Designing a minibinder against Yersinia hydroxymyristoyl-ACP dehydratase

An exposed beta strand offers backbone hydrogen bonds to a partner, but that partner must also accommodate the side chains around them. On the hydroxymyristoyl-ACP dehydratase of Yersinia, those include charged, polar and aromatic groups, with loops and the end of a helix close by. All structures and binding effects described here were computed, and none was measured in an experiment.

Target sequence: MKTVELSRQQSERHQMEVSLYLDPKLSWFTGHFDIQPLLPGVAQIEWVMGYAADIAGADWQFSGIDKVKFQLPLLPGNQVLLRLDWNESRGLLSFSYTLNEGVTAHTASSGVIKLCR

Starting binder, 67 residues: QYLTIELQRDAKTDPVKVRISGSEELKEEFKRRLQDPKNEGAAEKYFKQQFGVNVSLEQALEGIYAN

The two are predicted to dock like this:
């Protein structure tokens, strides 16, 4: 599987919401983890940076993290909502991954990434 | 029923600051797994694989108790 994206919406130029399906066949879930297959933080940040190019433009590059919090694992078969908010004047990219469980949304991961150009 | 892991680094040369919070039961189980003598380097492997950061056992343990 090369793509996890179900849909995307962009109501504002600096914002994006992306619905993702975590296909159990993703290589990130290949079963060599001792505890449980989950989407590692490095993959979550990699996907954020991929979408950042569509919002901020390709001339902005990863510079660092301000603060990142991982509260819930993202598991095979989950459907998650990725939200991005780009603050160009500060060079800060905010993101969150949320899980839908019926009518309740739970934040799984969130943070702020520093970009530079 | 999961641990919350917070990572912070202001500059590339700064050490990664780790905070780990959750129930005492989950923190004790996590500490036990990171200190398993049959799994040398468990903490370093976990944080490198999951987050791409270098975190020692001592830093992980400090992150559990400092907050």
């Amino acid at each position: 599987m090369k793509t996890v994206e179900l849909s995307r919406q962009q109501s504002e130029r600096h914002q994006m919401e992306v619905s993702l399906y975590l296909d159990p066949k993703l290589s990130w879930f290949t079963g060599h983890f001792d505890i449980q297959p989950l989407l590692p933080g490095v993959a979550q940040i990699e996907w954020v940076m991929g979408y950042a190019a569509d919002i901020a433009g390709a001339d902005w590059q990863f510079s660092g993290i301000d603060k990142v919090k991982f509260q819930l694992p993202l598991l095979p078969g989950n459907q998650v909502l990725l939200r991005l908010d780009w603050n160009e004047s500060r060079g800060l990219l905010s993101f969150s991954y949320t899980l839908n469980e019926g009518v309740t949304a739970h934040t799984a991961s969130s943070g702020v990434i520093k970009l530079c150009r | 029923q999961y641990l919350t892991i917070e990572l912070q680094r202001d500059a590339k040369t700064d050490p990664v600051k780790v905070r780990i919070s959750g129930s005492e039961e989950l923190k004790e189980e996590f500490k036990r797994r990171l200190q398993d003598p049959k799994n040398e380097g468990a903490a370093e492997k976990y944080f490198k694989q999951q987050f791409g950061v270098n975190v020692s056992l001592e830093q992980a343990l400090e992150g559990i108790y400092a907050n």

In the starting model, the binder's first strand paired with the target through backbone hydrogen bonds from I5 and L7 to target F70 and V68. Q50 and F51, on the binder's second helix, lay around target G41. Every replacement was made in the binder, and each mutant was built on and compared with the current lead, the best design up to that point.

The first mutant, E6D, shortened a first-strand glutamate that formed salt bridges with target K67 and K69 and rested against K69. Predicted affinity decreased, and the binder could not be placed reliably. Aspartate keeps the charge with one methylene fewer, so reach probably mattered.

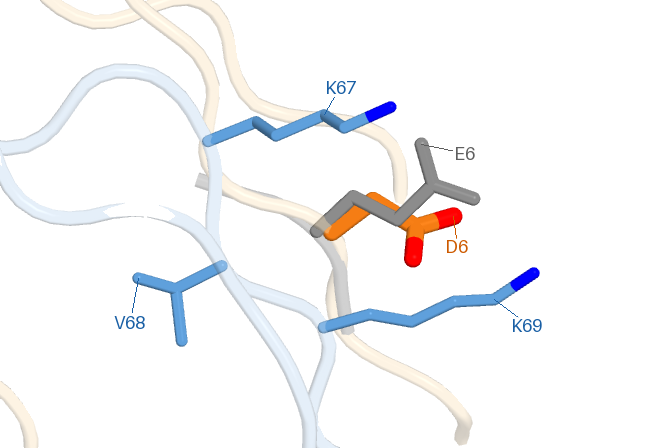
E6D beside target K67, V68 and K69, with the old side chain in gray, the new one in orange and target residues in blue. The close-ups each come from a single predicted structure, whose polar contacts are dashed; the description keeps to bonds found in a majority of the models.

T4N replaced a threonine on the same strand that lay against target K69 and Q71. Predicted affinity decreased sharply. No dependable model of the complex emerged, but the beta-branched threonine favors strand geometry much more than asparagine does, which may explain the loss.

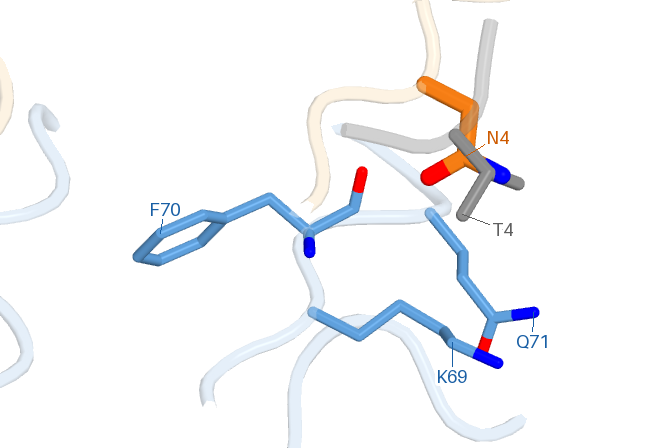
T4N with target K69, F70 and Q71.

On the second helix, F51L exchanged the ring that contacted target G41 and F70 for a smaller aliphatic group. A large decrease in predicted affinity followed, and the binding geometry was uncertain. Glycine leaves its backbone exposed, and a flat ring may cover such a surface better than a branched leucine.

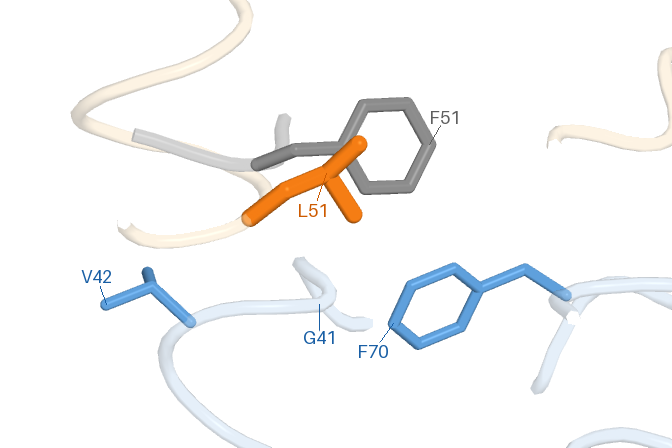
F51L near target G41, V42 and F70.

Q50I altered the neighboring glutamine, which leaned on target P40 and made backbone-to-backbone hydrogen bonds with target G41 and V42. Predicted affinity decreased steeply, with no trustworthy placement. Isoleucine branches next to the main chain and might have crowded those bonds.

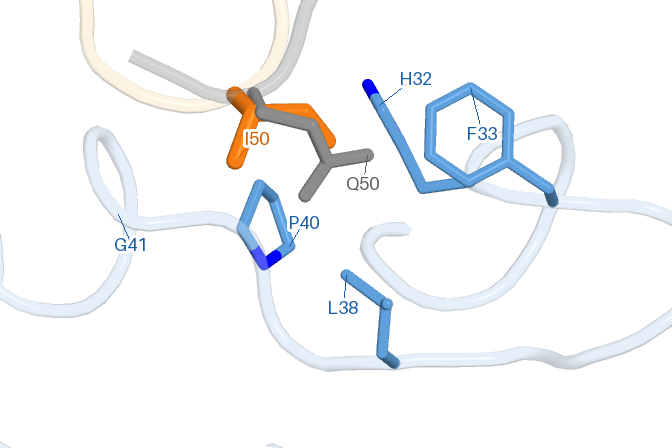
Q50I among target H32, F33, L38, P40 and G41.

E6L+R9E+D10Y changed the glutamate that bridged target K67 and K69, a strand arginine that grazed target I65 and D66, and a loop aspartate with a backbone hydrogen bond to target K114. Together they greatly decreased predicted affinity and left the interface unresolved. Losing the salt bridges plausibly contributed, although the three effects could not be separated.

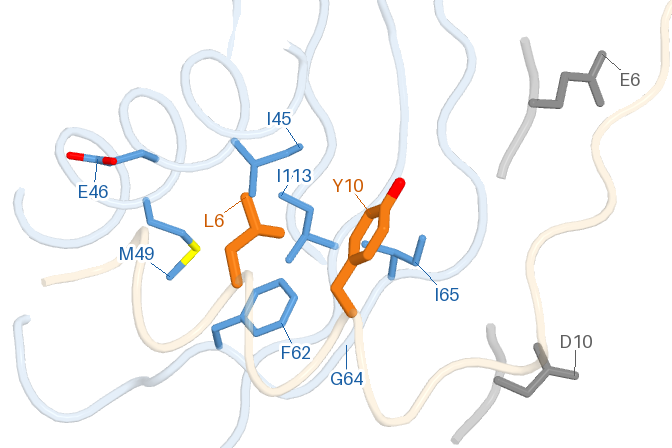
E6L+D10Y from this mutant, laid onto the earlier design's pose, with target residues including F62, G64 and I65.

E6Q put a neutral amide in place of the carboxylate paired with target K67 and K69. The result was a decrease in predicted affinity. Q6 lay against target K67, but both salt bridges were gone. Since glutamine is about as long as glutamate, this comparison points to charge, as E6D had pointed to reach.

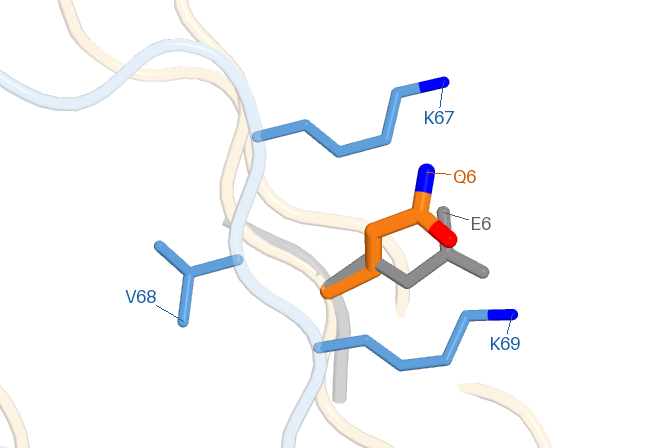
E6Q beside target K67, V68 and K69.

I5L moved the branch point of a strand residue whose backbone paired with that of target F70. Predicted affinity decreased, and the new contacts could not be established. A side chain can influence a backbone contact by shaping the chain, and isoleucine's stronger preference for strands may have helped here.

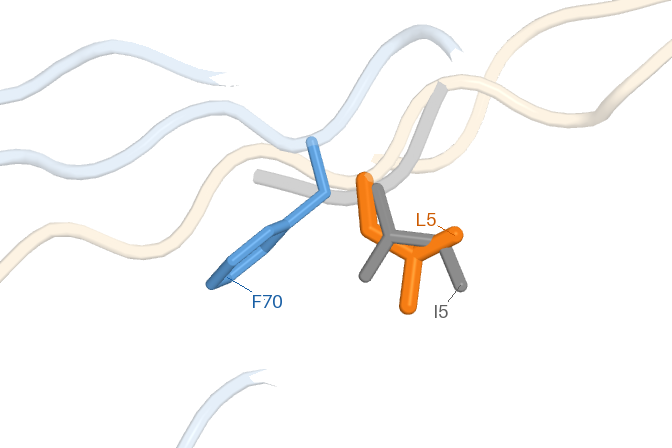
I5L next to target F70.

I5Q placed a polar side chain at the same position opposite target F70. This time the decrease in predicted affinity was large, again without a reliable complex. Leucine had given up beta branching, whereas glutamine also gave up hydrophobicity, a possible reason for the greater cost.

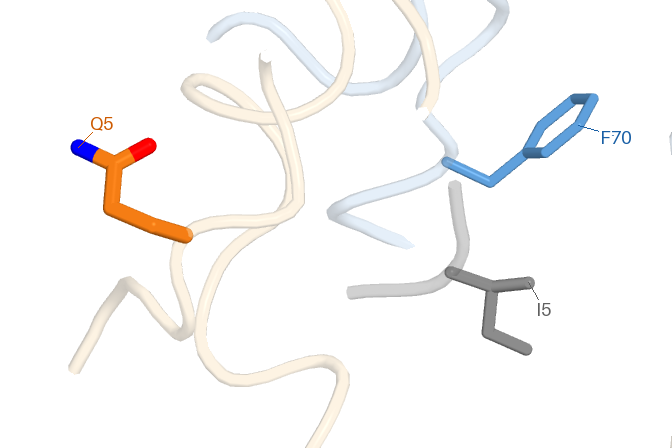
I5Q laid onto the earlier design's pose, next to target F70.

E6R reversed the charge of the residue that salt-bridged target K67 and K69. Predicted affinity decreased markedly, and the binder's position was poorly defined. Repulsion from the lysines would explain why a positive residue cost more than neutral glutamine had.

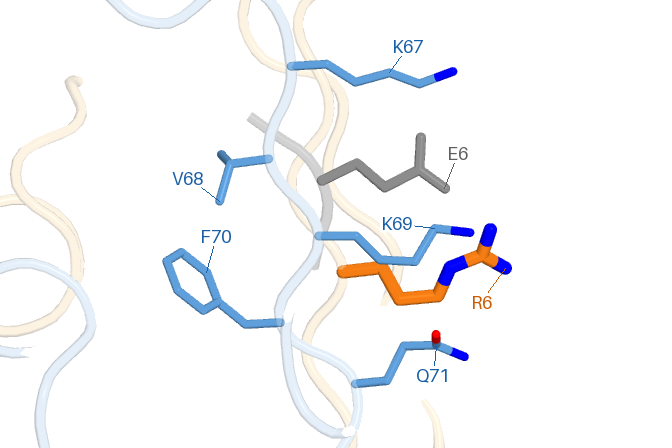
E6R along the target stretch from K67 to Q71.

F51K substituted a flexible, positive side chain for the ring on target G41 and F70. It caused a large decrease in predicted affinity and gave no convincing bound arrangement. Lysine lacks a flat face, and its charge would probably be expensive to remove from water at this nonpolar spot.

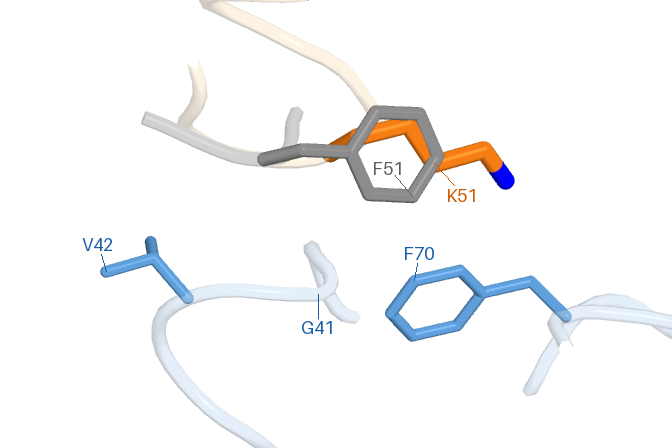
F51K near target G41, V42 and F70.

F51E brought a negative charge to the same contact with target G41 and F70. Here too predicted affinity decreased sharply, and placement was uncertain. With leucine and both charges faring alike, loss of the ring was the simplest shared explanation. The starting design was still the current lead.

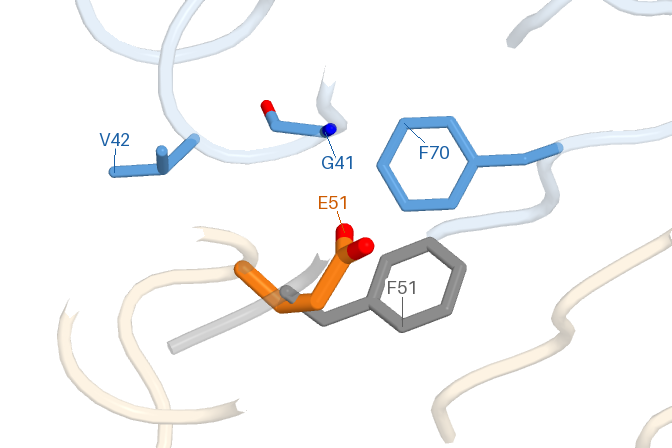
F51E near target G41, V42 and F70.

Q8R changed a strand glutamine that only brushed target I65, D66 and K67. Predicted affinity increased, and this mutant became the current lead. R8 sat near the like-charged target K67, normally an unfavorable arrangement, so its own contacts did not explain the gain. Elsewhere, binder Q50 picked up a contact with target F33, which may have helped.

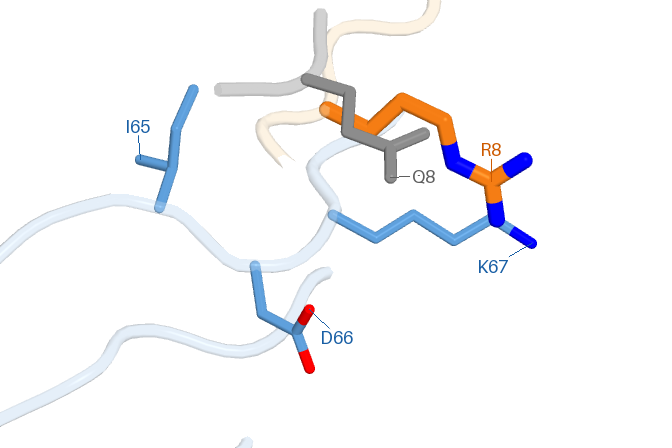
Q8R with target I65, D66 and K67.

K12L replaced a loop lysine that had marginal contact with target S63. An increase in predicted affinity made this the current lead, now carrying Q8R+K12L. L12 settled against target F62 and S63 and formed a backbone-to-backbone hydrogen bond with S63, while binder Q49 gained contact with target F33. A more closely seated loop may have been responsible.

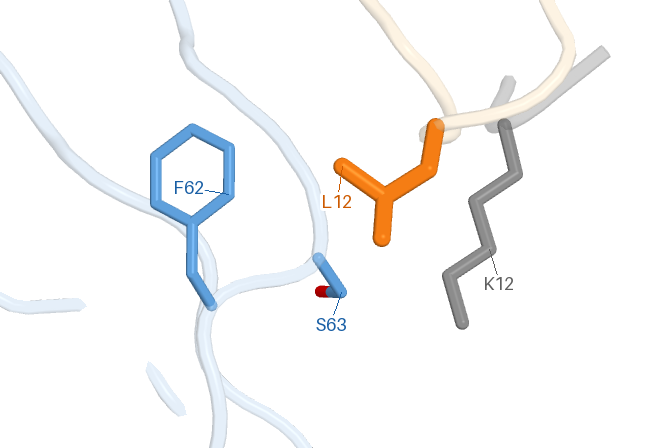
K12L near target F62 and S63, with the old binder laid onto the new pose.

I5L+E6K+F51H altered the backbone partner of target F70, the glutamate now salt-bridged only to target K69, and the ring on target G41 and F70. Predicted affinity decreased greatly, no credible complex was obtained, and the current lead stayed. The earlier I5L and E6R results suggested that both strand replacements were costly, but the histidine's effect remained unknown.

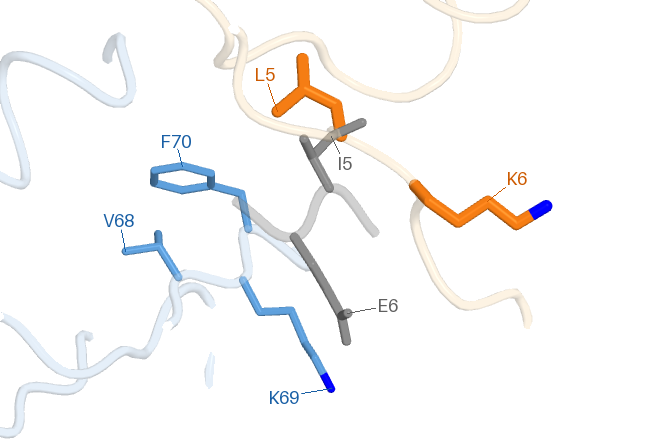
I5L+E6K from this mutant, with target V68, K69 and F70.

R9Q removed the charge from a strand residue whose backbone by now hydrogen-bonded to that of target I65. Predicted affinity increased, so R9Q joined the current lead. Q9 kept the bond, and binder R8 came to rest against target K67. Less positive charge near that lysine may have eased the approach.

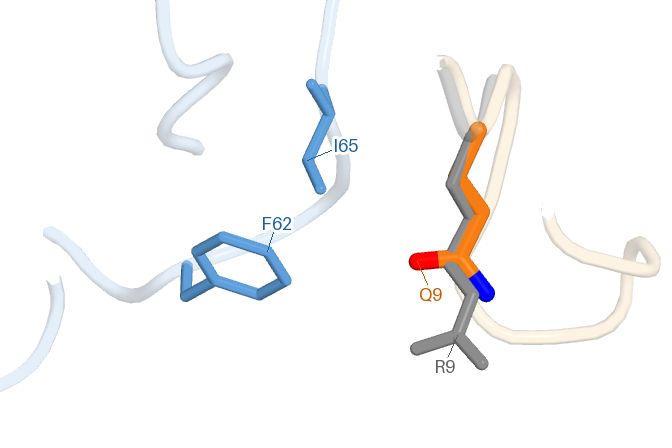
R9Q beside target F62 and I65.

A11P introduced proline at a loop alanine that scarcely reached target S63. Predicted affinity was essentially unchanged, and the replacement was not kept. P11 remained just as peripheral. Binder D10 traded its backbone hydrogen bond to target K114 for a packing contact, and binder L12 gained contact with target G64, so gains and losses may have cancelled.

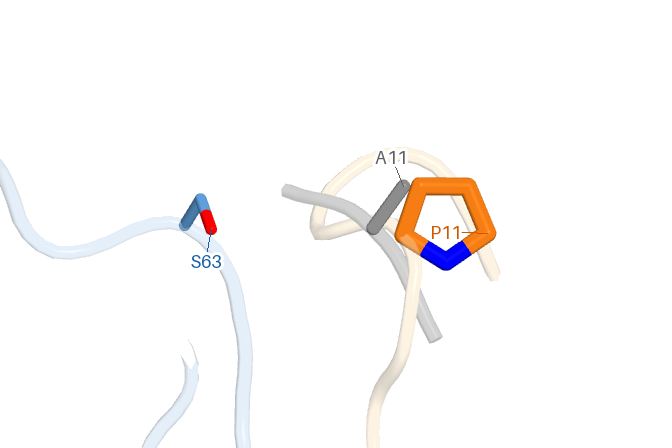
A11P next to target S63.

L12K+Q50M+F51Y restored lysine where leucine lay on target F62 and S63, replaced the glutamine that touched target F33 and bonded to G41 and V42, and added a hydroxyl to the ring on target G41 and F70. Predicted affinity increased, and all three entered the current lead. K12 kept the loop's packing and made the backbone bond to target S63, which L12 had by then lost. M50 retained its backbone bonds while contacting target F33, L38 and P40, and Y51 preserved the ring's contacts. Binder Q9 also gained packing against target I65, and binder Q49 a hydrogen bond to the backbone of target G31. Flexible, unbranched methionine plausibly suited the nonpolar patch where isoleucine had not, but no mutant isolated its contribution.

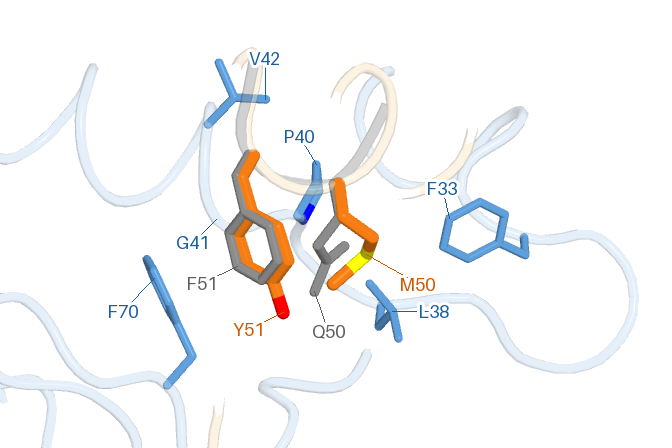
Q50M+F51Y from this mutant, with target F33, L38, P40, G41, V42 and F70.

That mutant was the best design overall. It differed from the start by Q8R+R9Q+Q50M+F51Y, with position 12 back at lysine. Its interface was modelled with confidence, and its predicted affinity was far above that of the starting binder.

Final binder: QYLTIELRQDAKTDPVKVRISGSEELKEEFKRRLQDPKNEGAAEKYFKQMYGVNVSLEQALEGIYAN

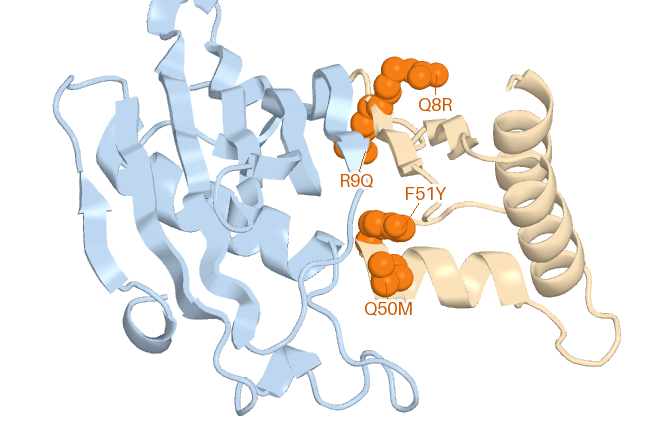
The whole final complex, with the target in pale blue, the binder in pale orange and side chains that differ from the start as orange spheres.

The predictions favored a binder strand whose positions 5, 7 and 9 paired with the backbone of target F70, V68 and I65. Beta-branched residues were preferred at binder positions 4 and 5. Glutamate was the best residue tried at 6, although in the final model it lay against target K67 and K69 without salt bridges. Arginine was favored at 8 and glutamine at 9, while either leucine or lysine at 12 could sit on target F62 and S63.

On the binder's helix, the favored design had a long, unbranched side chain at 50 against target F33, L38 and P40, with its backbone bonded to target G41 and V42. Beside it, phenylalanine or tyrosine at 51 covered target G41 and F70. The predictions argued against giving up beta branching at binder positions 4 or 5, shortening the acid at 6 or removing or reversing its charge, placing isoleucine at 50, and exchanging the ring at 51 for an aliphatic or charged side chain.